The binder covers a patch of Prevotella 7,8-dihydroneopterin aldolase where exposed strands lie beside a helix and its neighboring loops. The patch mixes polar side chains and accessible backbone with a few hydrophobic spots. Every structure and every effect on binding here is computed, not measured.

Target sequence: MQLKESWIELDNLRFNACHGVLPQERLTGGEFTVSLKAKYDISRAMLSDNVEETISYAEIFKIVNREMLNPSYLLENLAGRIGESIFREIEGVSELMIKVSKVNPPMGAQCDGAAVSVYLINDKTP

Starting 72-residue minibinder: NRLLESIIRLLRYHKQQIRESGDAERYYRYFLNVAVVAEEEIAKGDPEYEEEYEEMRRLIREIEEEYRRLQQ

Structure prediction before any mutation:
């Protein structure tokens, strides 16, 4: 058996936060979800069953939670900040897929939400 | 401090929603996410923000008391 690649995933983390360009959005909470996939080599943890040989999804959540409390006007900015913070604070993550959704956005459409999705590569090579 | 202002605003909002929304459990769970970050900021102990820290402590205490009352 040979590991080609592996991803650690968090699906639809739910938040109440103040992101948006409208004044009301910045003053009262709106509903958001964040989904992410972090590319990380889990081959050592697969063999050892040692929690210290993988990254903690609780630590990923802690970073996301902190960033969600800092307001952004745009979901694009928020997604970028989340990605940047994860790459900075968690070693060994080479790529991230992040989806940030605003539930029931103020755009007059009947929909479950509007979202920004990004695919990011850690480019901290010398 | 933009982060501390956001924390305080959200704590006040969640307190109101726990009391008034009819969905206290949902807003209490949202409050817990804010409270974790609030406690981390308080632990930094920056004297410039002592008034904000006291307001955050007060709001956290009041939210816990309100939620406990509703569980009776």

The binder's first helix runs past target Pro71, Leu69, Cys18 and Thr28. Its second reaches from the strands around target Asn16 to the helix carrying Lys62 and Asn65.

## Variant 1: L10P/Y13Q/H14Y/V37N

With L10P/Y13Q/H14Y/V37N, computed binding goes down sharply, and no reliable pose emerges. Originally, binder Leu10 meets target Cys18, Tyr13 covers Thr28 and Gly29, His14 hydrogen-bonds to Asn16, and Val37 touches Leu69. A mid-helix proline is an obvious suspect, but the mutations cannot be separated.

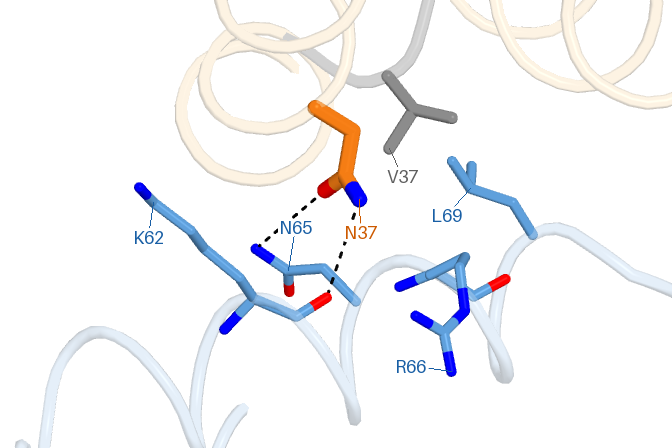
V37N near target Lys62, Asn65, Arg66 and Leu69, with the old side chain gray, the new one orange and target residues blue. Throughout, dashed lines are the polar contacts of just the one model drawn; a bond that most other predictions lack is treated as absent in the text.

## Variant 2: L3P/L10F

L3P/L10F ranks lower than the starting design, and its placement is uncertain. Proline replaces the binder leucine lying against target Leu69 and Asn70, while phenylalanine may be too bulky beside target Cys18. Either could be responsible.

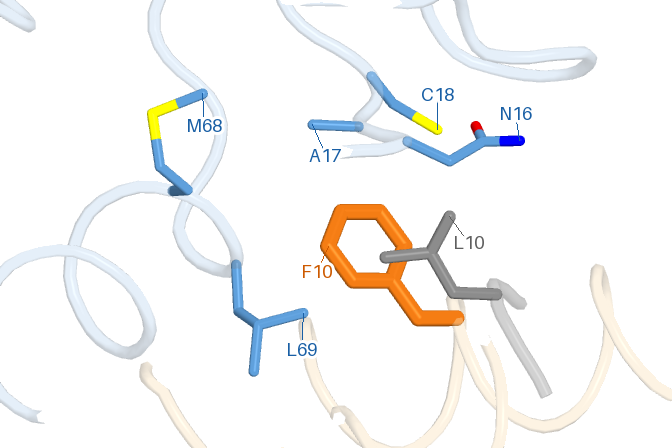
L10F with target Asn16, Ala17, Cys18, Met68 and Leu69.

## Variant 3: Y27W

Y27W scores above the starting design and becomes the best design so far. Binder Tyr27 only grazes target Asn16 and Glu31, whereas tryptophan settles against Asn16. The broader ring probably covers that flat amide better, though binder Tyr30 stops packing against target Glu31.

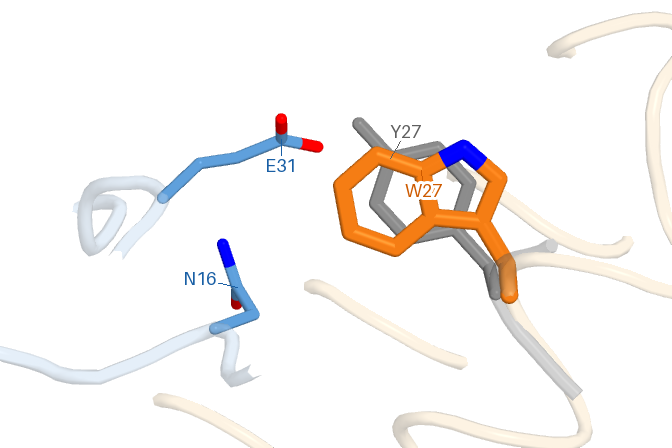
Y27W beside target Asn16 and Glu31.

## Variant 4: Y30F/V36E

Y30F/V36E ranks far lower than the best design so far, with no dependable pose. Binder Tyr30 lies across target Arg14, Phe15 and Asn16 and hydrogen-bonds to Glu31, a bond phenylalanine's side chain cannot make. Binder Val36 has no stable target contact, but a charge there could also do harm.

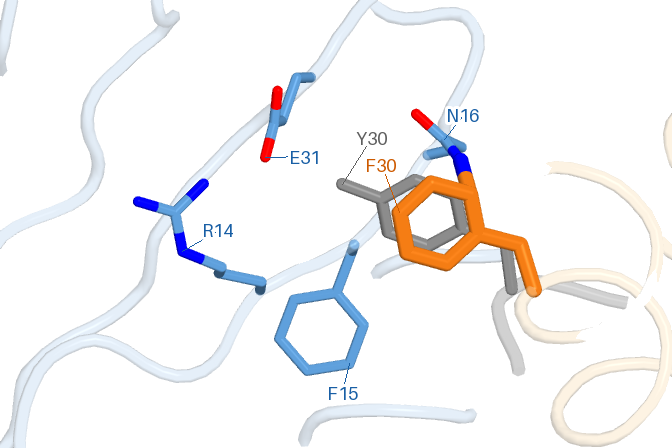
Y30F with target Arg14, Phe15, Asn16 and Glu31.

## Variant 5: L10A

L10A makes computed binding go down. The binder loses its leucine contact with target Cys18, and alanine merely brushes Leu69. The second helix gains contacts with target Arg14, Asn65 and Arg66, but binder Leu3 and Ser6 lose their hold around target Leu69 and Pro71. Leucine's bulk seems to help seat the first helix.

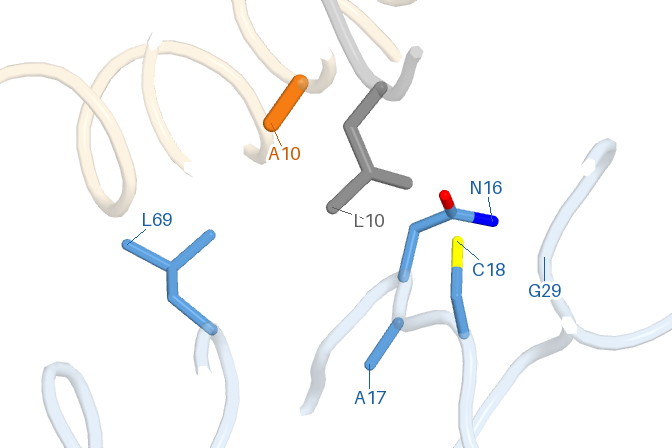
L10A among target Asn16, Ala17, Cys18, Gly29 and Leu69.

## Variant 6: Y13K/V36E

The pair Y13K/V36E scores far below the best design so far and cannot be placed reliably. Lysine replaces the binder ring resting on target Thr28. V36E has now appeared in two large drops, which casts suspicion on it without isolating it.

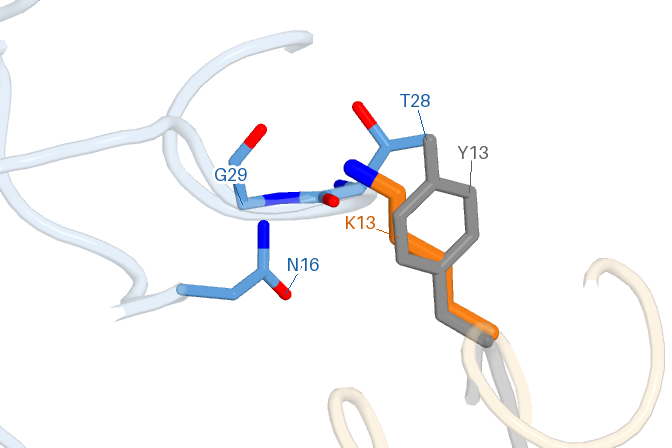
Y13K, overlaid on the earlier design's pose, near target Asn16, Thr28 and Gly29.

## Variant 7: L3M/I7M

Computed binding goes up substantially with L3M/I7M, and both mutations carry forward. Binder Met3 reaches target Leu69 and Asn70, where leucine was touching only Leu69. Binder Met7 skims Leu69, while isoleucine had no lasting contact. Flexible methionines may mold better around this exposed leucine. Binder Tyr30 also packs against target Glu31 again, although Ser6 loses its hydrogen bond to the target Leu69 backbone.

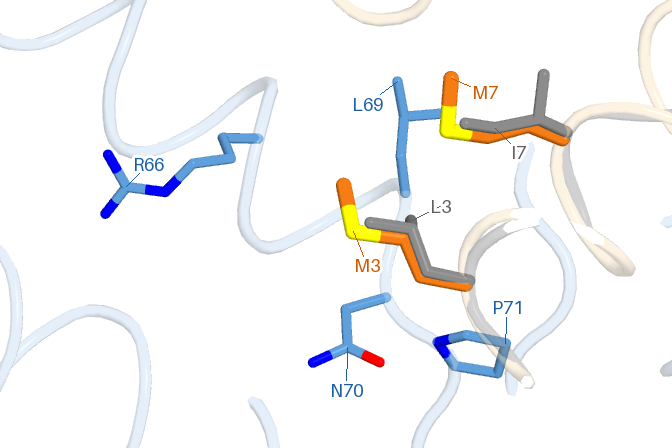
L3M and I7M near target Arg66, Leu69, Asn70 and Pro71.

## Variant 8: R2K/L10F/W27D/E40M

R2K/L10F/W27D/E40M ranks much lower than the methionine design and has no trustworthy pose. It alters binder Arg2's hydrogen bond to the target Pro71 backbone, Leu10's fit against Asn16, Ala17 and Cys18, Trp27's cover over Asn16, and Glu40's salt bridge with Lys62. No single mutation can be blamed.

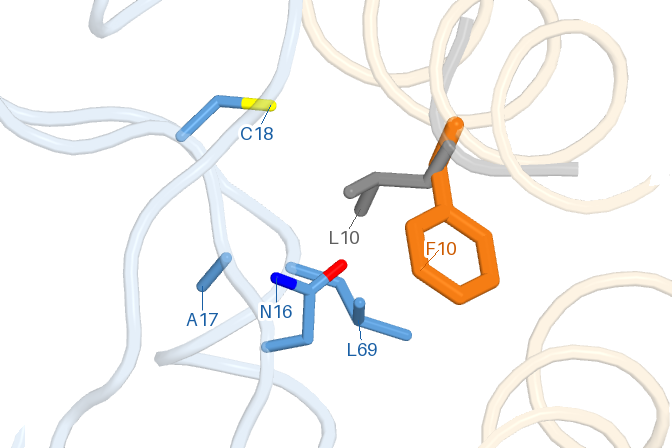
L10F, overlaid on the earlier design's pose, with target Asn16, Ala17, Cys18 and Leu69.

## Variant 9: M3R/E54R

For M3R/E54R, computed binding goes down steeply and the pose is unresolved. Arginine puts a charge where binder Met3 covers target Leu69 and Asn70, plausibly a poor match for the leucine. Binder Glu54, on the third helix, makes no regular target contact, though reversing its charge could matter indirectly.

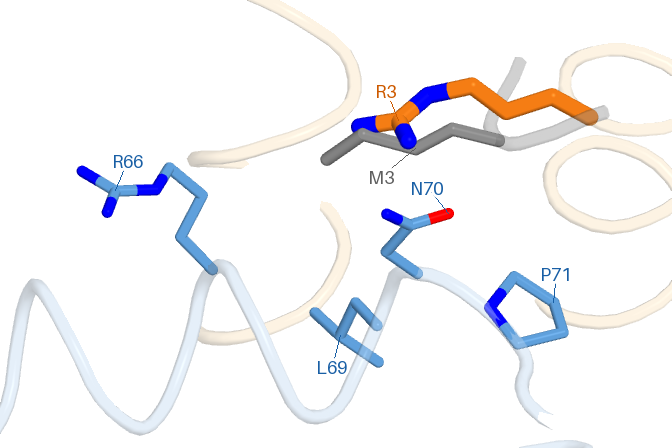
M3R near target Arg66, Leu69, Asn70 and Pro71.

## Variant 10: Y13K/H14Q

Y13K/H14Q ranks higher than the best design so far and takes its place. Binder Lys13 hydrogen-bonds to the target Thr28 backbone where tyrosine simply packed, and Gln14 keeps histidine's hydrogen bond to target Asn16. Flexible polar side chains appear to suit this edge. Binder Met7 now sits against target Leu69, while Arg2 loses its grip on Pro71. Since Y13K is tolerated here, V36E looks the likelier problem in variant 6.

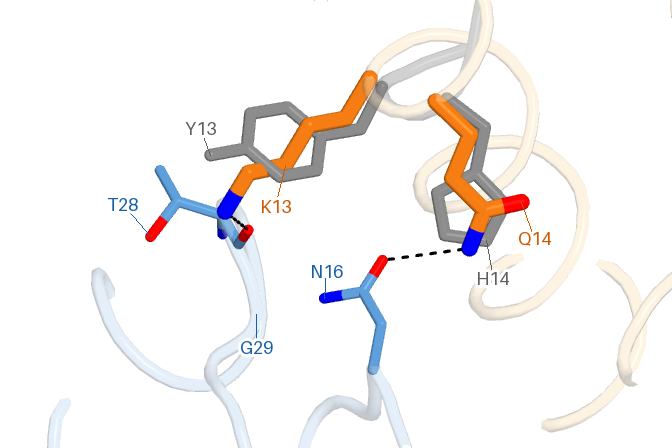
Y13K and H14Q with target Asn16, Thr28 and Gly29.

## Variant 11: S6L/L10F

S6L/L10F scores well below the new best design, leaving the binder's position unclear. Both mutations add bulk, at binder Ser6 against target Pro71 and at Leu10 against target Asn16, Ala17 and Cys18. Crowding is plausible. Every variant containing L10F has dropped, but it never appears alone.

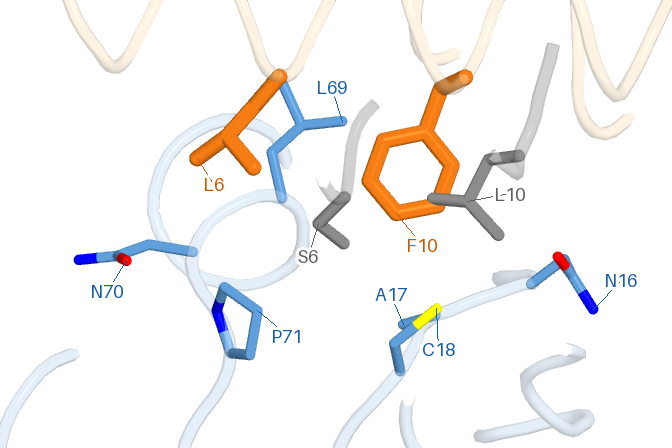
S6L and L10F near target Asn16, Ala17, Cys18, Leu69, Asn70 and Pro71.

## Variant 12: R2I/R26Q/F31A/V34T

Computed binding goes up with R2I/R26Q/F31A/V34T, and the whole set is kept. Binder position 26 trades a salt bridge with target Glu31 for a hydrogen bond and packing with target Arg14, a natural partner for glutamine's neutral amide. Binder Thr34 keeps valine's contact with target Leu69, Ile2 remains peripheral, and Ala31, like phenylalanine, has no consistent target contact.

Elsewhere, binder Asn33 gains target Phe61 and Val37 gains Asn65, while Glu40's salt bridge with Lys62 disappears. The credit cannot be divided among the mutations.

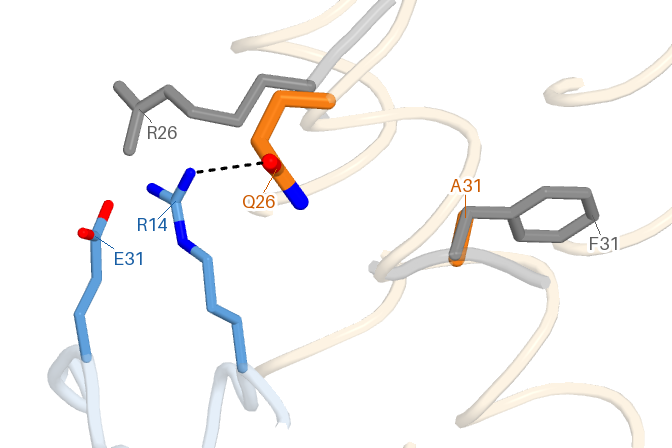
R26Q and F31A with target Arg14 and Glu31.

## Variant 13: R9A

R9A scores about level with the best design so far and is not carried forward. Binder Arg9 hydrogen-bonds to the target Arg26 backbone and rests on Leu27, which alanine hardly reaches. Either those contacts add little, or a new one between binder Met3 and target Pro71 compensates.

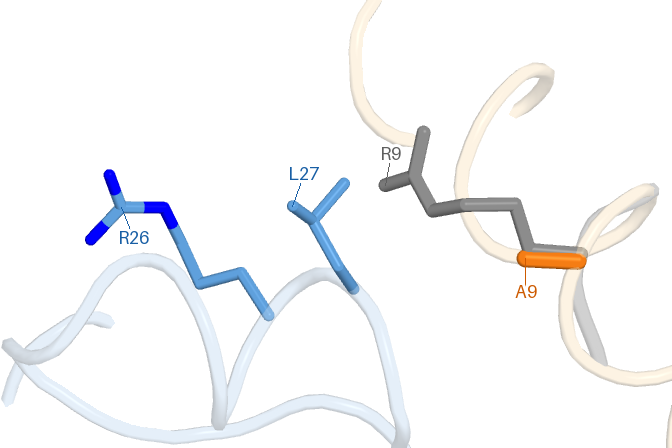
R9A beside target Arg26 and Leu27.

## Variant 14: K13L/Q26N/W27F/E40K

K13L/Q26N/W27F/E40K sends computed binding far down, with no credible pose. On the binder, leucine cannot make Lys13's bond to target Thr28, asparagine has less reach toward Arg14, and phenylalanine offers Asn16 a smaller ring. Binder Lys40 would also put a positive charge near target Lys62. Any of these could contribute.

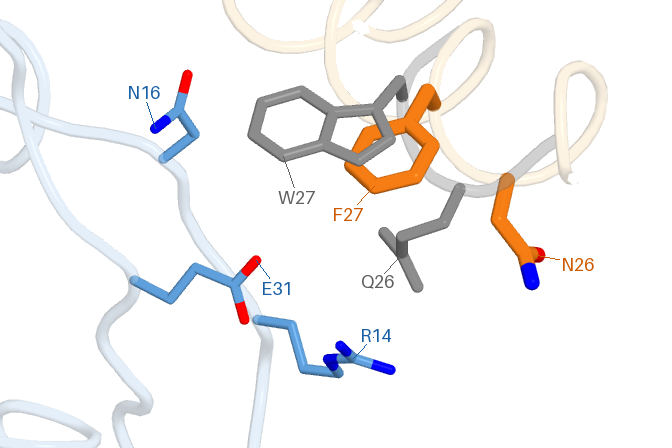
Q26N and W27F, overlaid on the earlier design's pose, near target Arg14, Asn16 and Glu31.

## Variant 15: T34D/V37S

T34D/V37S ranks far lower, and the binder has no well-defined position. Binder Thr34 and Val37 both lean on target Leu69, with Val37 also touching Asn65. Aspartate and serine lack their methyl groups, probably leaving the leucine poorly covered.

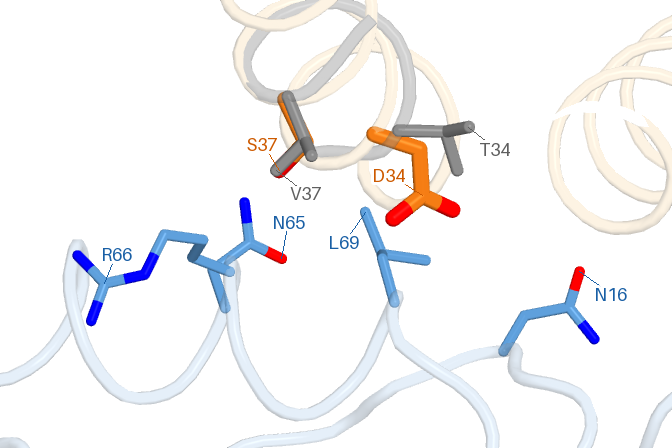
T34D and V37S, overlaid on the earlier design's pose, with target Asn16, Asn65, Arg66 and Leu69.

## Variant 16: Q26M/Y30N

Q26M/Y30N scores far below the best design so far. Binder Met26 loses glutamine's hold on target Arg14. Binder Asn30 only grazes target Phe15 and Asn16, where tyrosine spanned those plus Arg14 and Glu31. The first helix loosens too: binder Leu10 leaves target Ala17 and Cys18, and Gln14 loses its bond to Asn16. The strand contacts seem to support one another.

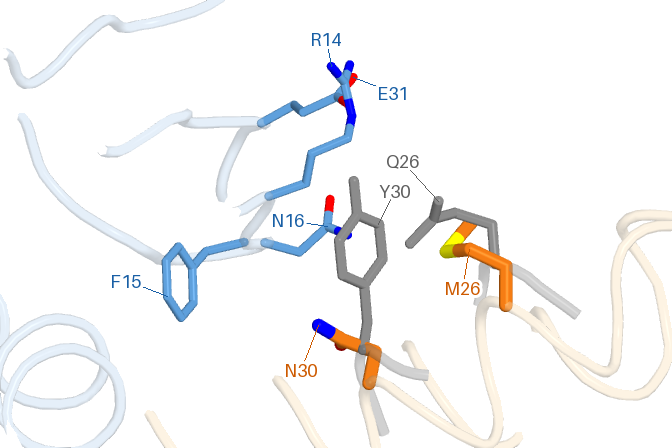
Q26M and Y30N with target Arg14, Phe15, Asn16 and Glu31.

## The best design and the target's preferences

Variant 12 is the overall best, ranking far higher than the start with a confidently predicted interface. It carries R2I/L3M/I7M/Y13K/H14Q/R26Q/Y27W/F31A/V34T.

Final sequence: NIMLESMIRLLRKQKQQIRESGDAEQWYRYALNTAVVAEEEIAKGDPEYEEEYEEMRRLIREIEEEYRRLQQ

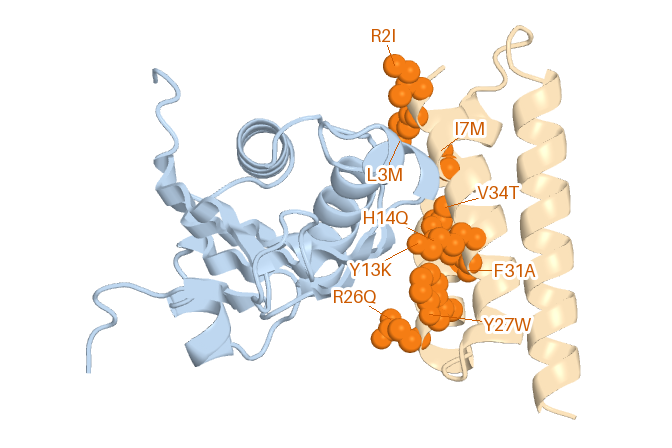
The final complex, with the target pale blue, the binder pale orange and side chains that differ from the start as orange spheres.

The predictions favor a binder that grips two neighboring areas. Over the target's Arg14 to Cys18 stretch, they favor leucine at binder position 10 and broad rings at 27 and 30, tryptophan and tyrosine respectively. Around target Leu69, they favor methionines at binder positions 3 and 7 and compact, methyl-bearing side chains at 34 and 37. The preferred rim is polar, with binder Lys13, Gln14 and Gln26 hydrogen-bonding to target Thr28, Asn16 and Arg14. Binder Arg9 appears dispensable.

The predictions argue against shrinking binder Leu10. With less certainty, because these mutations came in combinations, they also disfavor prolines in the first helix, extra bulk at binder positions 6 and 10, replacing Tyr30, glutamate at 36, and charged or small polar side chains facing target Leu69.